User: The target is the bacterial protein KinN, with this sequence: MTWTTERVEGADLDLEAVLDVYRSSGLGERRPIEDVERFAAMVRNANLVVVARDAEGRLIGIARSISDFSYATYLSDIAVSGDYQRSGIGRALIDATQKEAPQAKIILLSAPAAVEYYPHIGFTQHNSAWVLNP

The starting design is an 84-residue minibinder: SEEVERLAAQLSTLSEAAIYVATPGGDPDEILVPMDEEDRRDFRTMNEAVSRMENLGERDEEELRLARDVTLRLLGRLAEKASQ

How does it sit on the target?

Expert: Its first and third helices form the interface. On helix 1, R6 and Q10 make polar contacts around target N45, while T13, L14, A17 and V21 lie along a strand surface bearing target I66, Y74 and L109. Helix 3 sets L72 and L75 on the same surface and reaches target Y71 and K105. All structures and binding effects here are computed, not measured.

User: What does P24K do?

Expert: Binder P24 sits in a loop and has no stable contact with the target. The swap is predicted to strengthen binding, so this variant becomes the baseline. The lysine finds no lasting partner either, which leaves the gain unexplained by contacts.

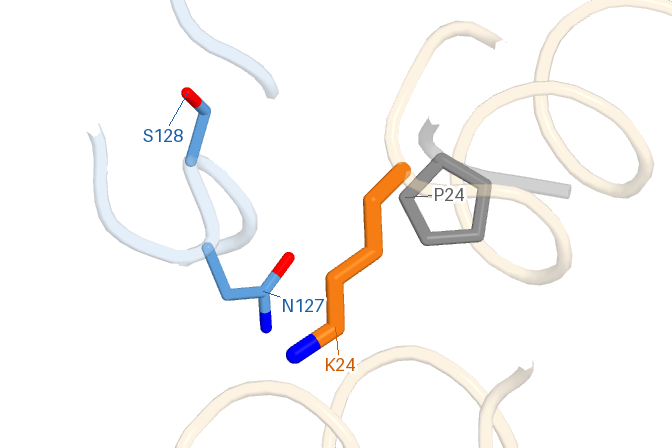
P24K near target N127 and S128, with the old side chain in gray, the new one in orange and target residues in blue. Only one of the repeated predictions is pictured each time, with dashes for its possible hydrogen bonds; a bond that most other predictions lack is treated as absent in the text.

User: And R6Y on that baseline?

Expert: R6, on helix 1, forms a salt bridge with target E9, hydrogen-bonds to the backbone of R44, N45 and A46, and rests against N45 and N47. The predicted loss is large, and R6 stays. The variant cannot be placed confidently on the target, probably because tyrosine lacks arginine's charge and its array of hydrogen-bond donors.

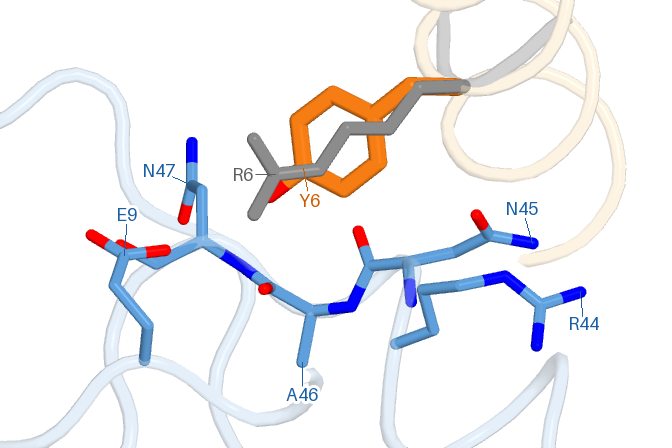
R6Y laid onto the earlier pose, with target E9 and R44 through N47.

User: What about T13L?

Expert: T13, further along helix 1, lies against target I66 and Y74. Predicted binding is essentially unchanged, so the baseline keeps threonine. Leucine touches the same residues, suggesting that its extra hydrophobic bulk finds little more to cover.

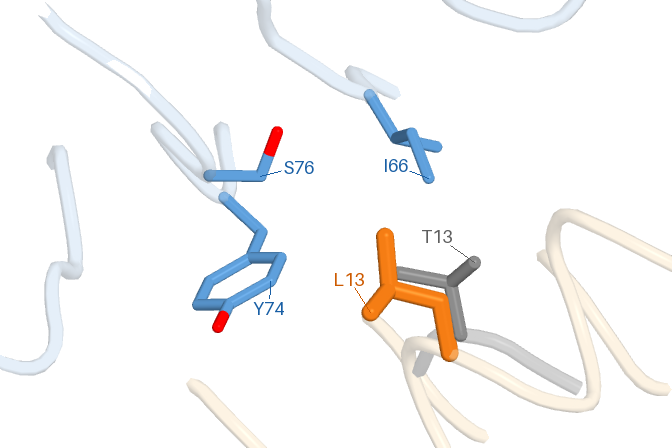
T13L beside target I66, Y74 and S76.

User: How does R77N fare?

Expert: R77, on helix 3, only grazes target Y71. The swap brings a predicted gain and joins P24K in the baseline. Asparagine rests against Y71 and hydrogen-bonds to it, so a short amide seems better matched to this loop tyrosine than a long, flexible arginine.

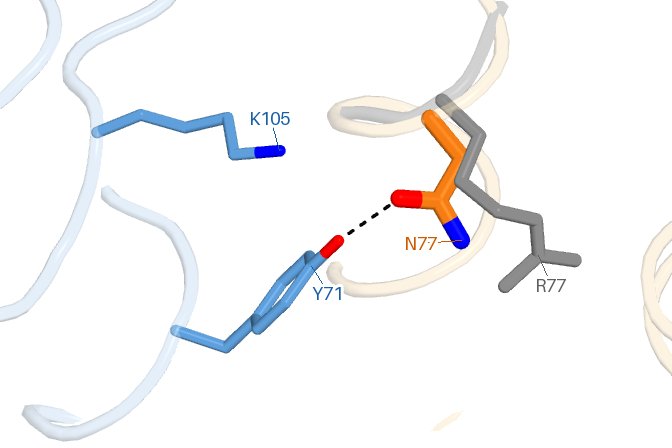
R77N with target Y71 and K105.

User: What happens with Q10N?

Expert: Q10, on helix 1, hydrogen-bonds to the backbone of target N45 and leans on I66. The swap is predicted to weaken binding sharply and is dropped. No reliable binding arrangement emerges. Asparagine keeps the amide but is one methylene shorter, so it may fall short of that backbone.

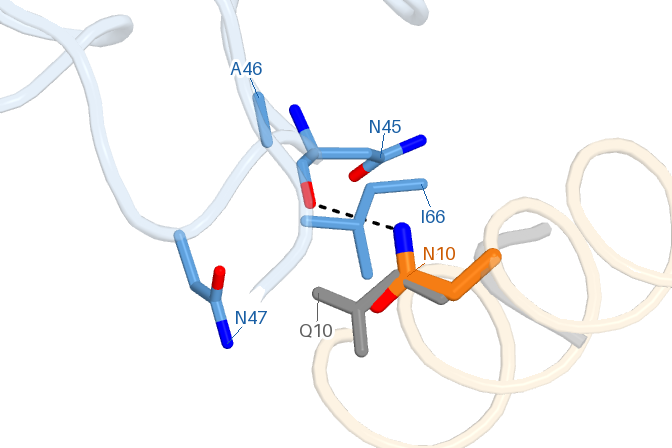
Q10N with target N45, A46, N47 and I66.

User: And L14R?

Expert: L14, on helix 1, nestles against target I66 and Y74. A large predicted loss follows, and leucine stays. The variant's position on the target is uncertain. A likely cause is the cost of burying a charged group against a hydrophobic patch.

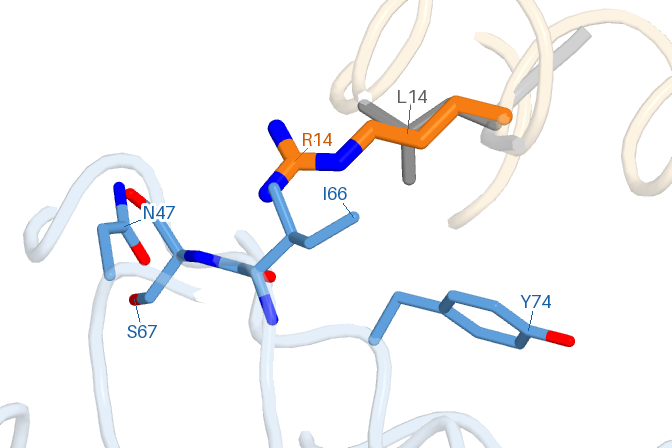
L14R overlaid on the earlier pose, with target N47, I66, S67 and Y74.

User: What does L72N do?

Expert: Binder L72, on helix 3, fits against target I66, S67, D68 and A72. This swap is predicted to weaken binding greatly, leaving the baseline as it is. There is no dependable model of the complex, but the smaller, polar asparagine presumably cannot reproduce leucine's close nonpolar fit.

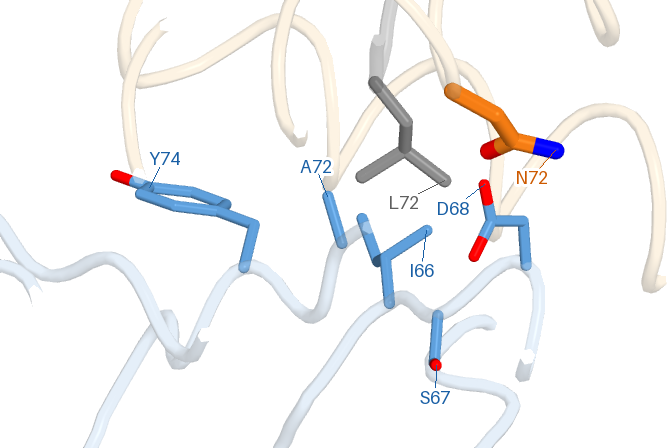
L72N laid onto the earlier pose, with target I66, S67, D68, A72 and Y74.

User: What about L72I?

Expert: It replaces the same leucine, which spans target I66 through D68 and A72. The predicted loss is again large, and the swap is discarded. Isoleucine still meets S67, D68 and A72 but loses I66, and binder R6 comes away from target N47. Since isoleucine is similarly hydrophobic, its branching nearer the backbone is the likely problem.

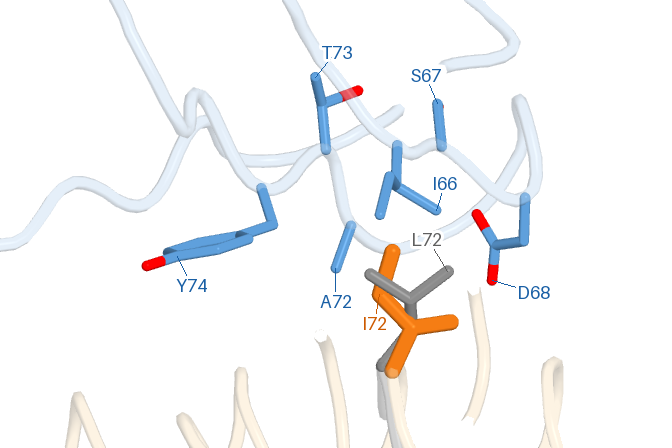
L72I among target I66, S67, D68, A72, T73 and Y74.

User: How does G76L fare?

Expert: G76, on helix 3, makes only glancing contact with target K105 and I107. Predicted binding stays level, and the swap is not kept. Leucine reaches target Y71, A72, K105, I107 and V131. However, binder R6 loses its hydrogen bond to the target N45 backbone and its contact with N47, and binder N77 no longer rests against Y71. These changes may cancel out.

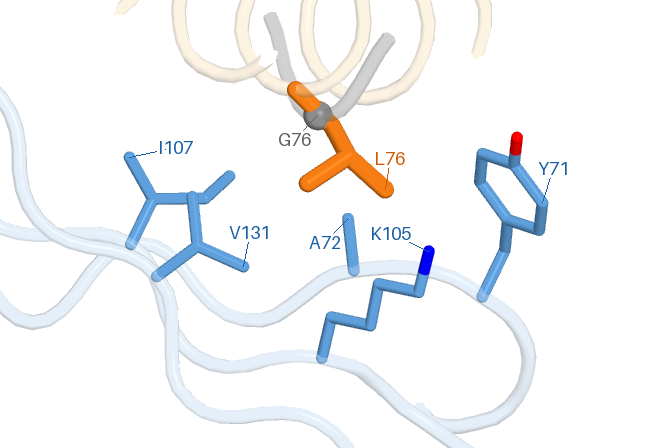
G76L with target Y71, A72, K105, I107 and V131.

User: And G76A?

Expert: The starting point is again the glycine brushing target K105 and I107. Alanine is predicted to strengthen binding, making the baseline P24K/G76A/R77N. Its methyl group tucks against target Y71 and I107, although binder A79 leaves I107 and binder D69 comes near the like-charged target D68. Alanine plausibly fills a small gap without crowding, and it also favors a helix more than glycine does.

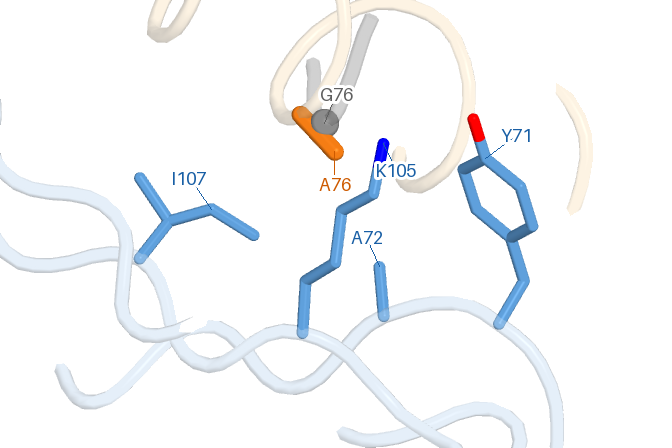
G76A with target Y71, A72, K105 and I107.

User: What happens with R68M?

Expert: Binder R68, on helix 3, just skims target N47, I66 and S67. The result is a large predicted loss, so arginine remains. The variant has no trustworthy placement, and such faint contacts do not explain why.

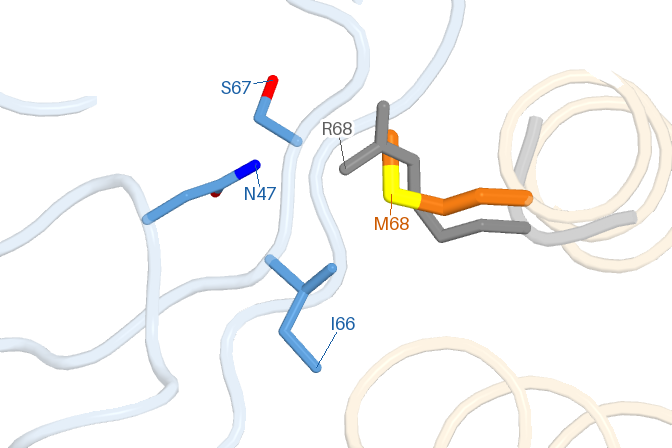
R68M near target N47, I66 and S67.

User: What about E80Q?

Expert: In the baseline, E80 on helix 3 forms a salt bridge with target K105 and touches V131. There is no appreciable change in predicted binding, and glutamate stays. Glutamine keeps the V131 contact without the salt bridge, which suggests that the charge pair adds little.

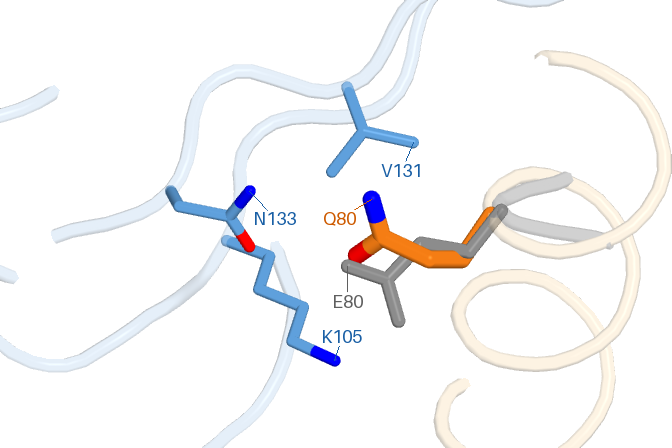
E80Q with target K105, V131 and N133.

User: How does L14F fare?

Expert: This replaces the helix 1 leucine lying on target I66 and Y74. It is predicted to weaken binding severely and is set aside. No convincing bound arrangement is found. Phenylalanine is hydrophobic yet fares as poorly as arginine, so the site appears to need leucine's size and shape too.

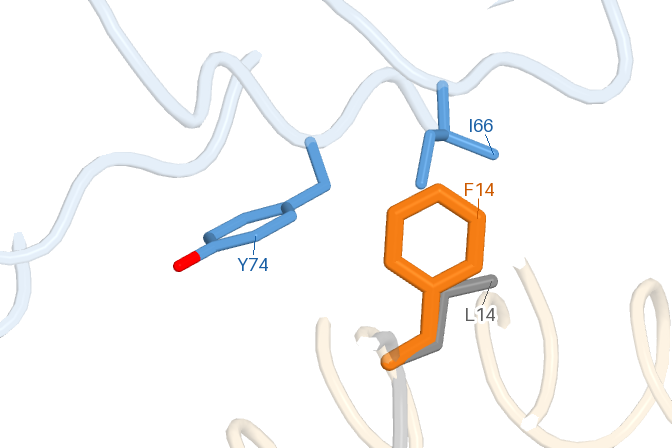
L14F overlaid on the earlier pose, with target I66 and Y74.

User: And R73S?

Expert: R73, on helix 3, lies against target Y71. The variant shows a large predicted loss and is not carried forward. Serine still touches Y71. Elsewhere, binder T13 gains contact with target Y74 and binder S83 with target H126, while binder V21 loses target L109. The binder may shift when arginine's long side chain goes, though the contacts do not clearly account for so large an effect.

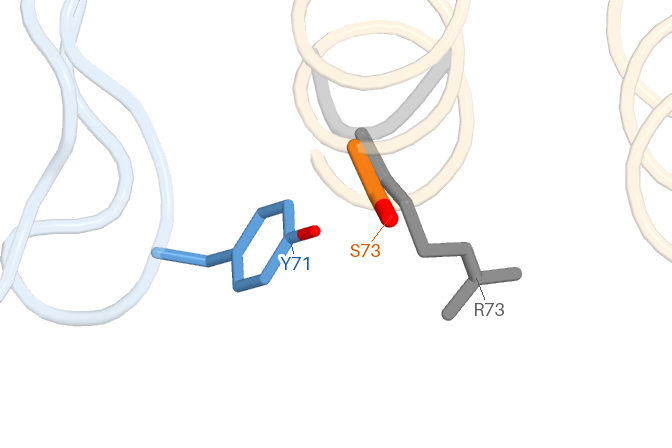
R73S beside target Y71.

User: What does L72M do?

Expert: Binder L72 is still seated against target I66, S67, D68 and A72. Methionine is predicted to weaken binding steeply, so leucine is retained. The new side chain keeps I66, S67 and A72 but misses D68. Together with asparagine and isoleucine, this points to a site that depends on leucine's particular shape.

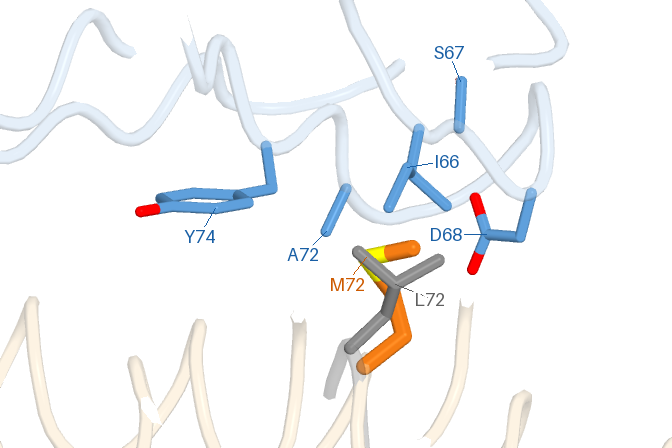
L72M with target I66, S67, D68, A72 and Y74.

User: What about A9L?

Expert: A9, on helix 1, sits against target N45. There is a predicted loss, though a less severe one, and alanine stays. Leucine touches only that same N45, so its bulk may be awkward beside this polar helix residue while adding no new partner.

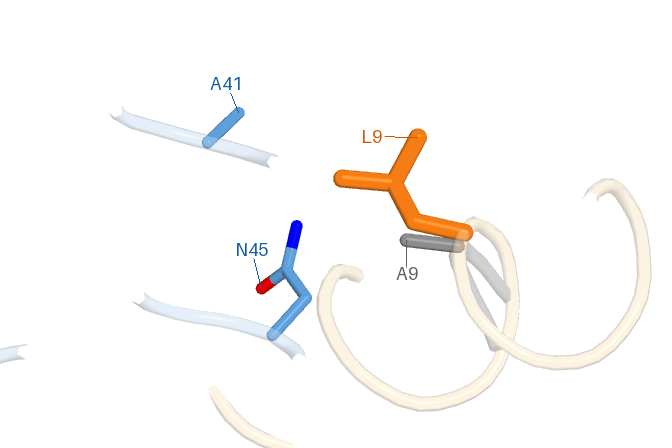
A9L near target A41 and N45.

User: How does A76D fare?

Expert: Binder A76, on helix 3, fits against target Y71 and I107. The predicted loss is large, and the baseline keeps alanine. The variant cannot be positioned reliably. Since glycine, alanine and leucine are all accommodated, the likely trouble is a negative charge pressed against a largely nonpolar surface.

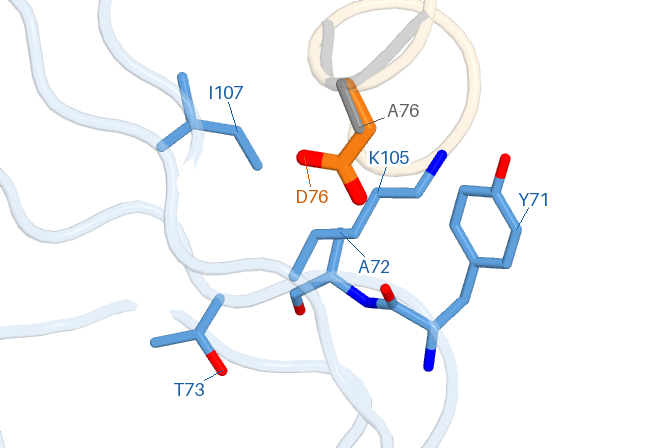
A76D laid onto the earlier pose, with target Y71, A72, T73, K105 and I107.

User: Which design comes out best overall?

Expert: P24K/G76A/R77N, which has a confidently modelled interface and a large predicted gain over the start. Its sequence is: SEEVERLAAQLSTLSEAAIYVATKGGDPDEILVPMDEEDRRDFRTMNEAVSRMENLGERDEEELRLARDVTLRLLANLAEKASQ

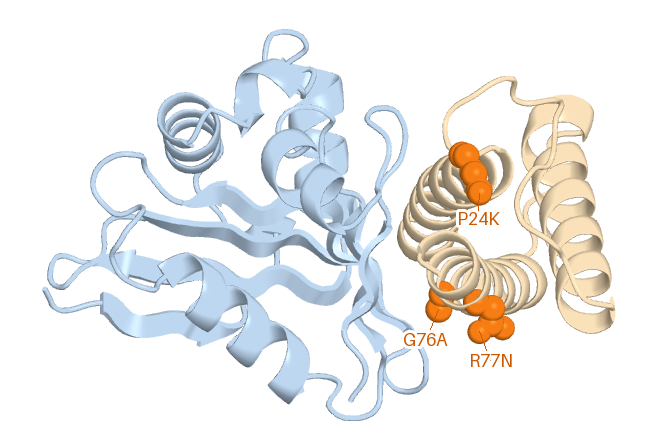
The whole final complex, with the target in pale blue, the binder in pale orange and the side chains of P24K/G76A/R77N as orange spheres.

User: What does this target want from a binder?

Expert: The predictions favor a closely fitted hydrophobic core over target I66, Y74 and A72, with leucine at binder positions 14 and 72. Every replacement tried there, even a hydrophobic one, gives a large predicted loss. Beside that core, they favor long polar side chains: arginine at 6 to reach target E9 and the backbone around N45, and glutamine at 10 to reach the N45 backbone.

Around target Y71, the preferred binder residues are arginine at 73, alanine at 76 and a hydrogen-bonding asparagine at 77. Lysine at 24 and arginine at 68 are favored too, for reasons the contacts do not reveal. Positions 13 and 80 tolerate leucine and glutamine respectively, without predicted benefit.

The predictions argue against arginine at 14 or aspartate at 76, where a charge meets nonpolar surface, against extra bulk at 9, and against shortening the side chain at 10 or 73. They also favor fit over added contact: leucine at 76 touches more of the target than alanine, yet only alanine brings a predicted gain.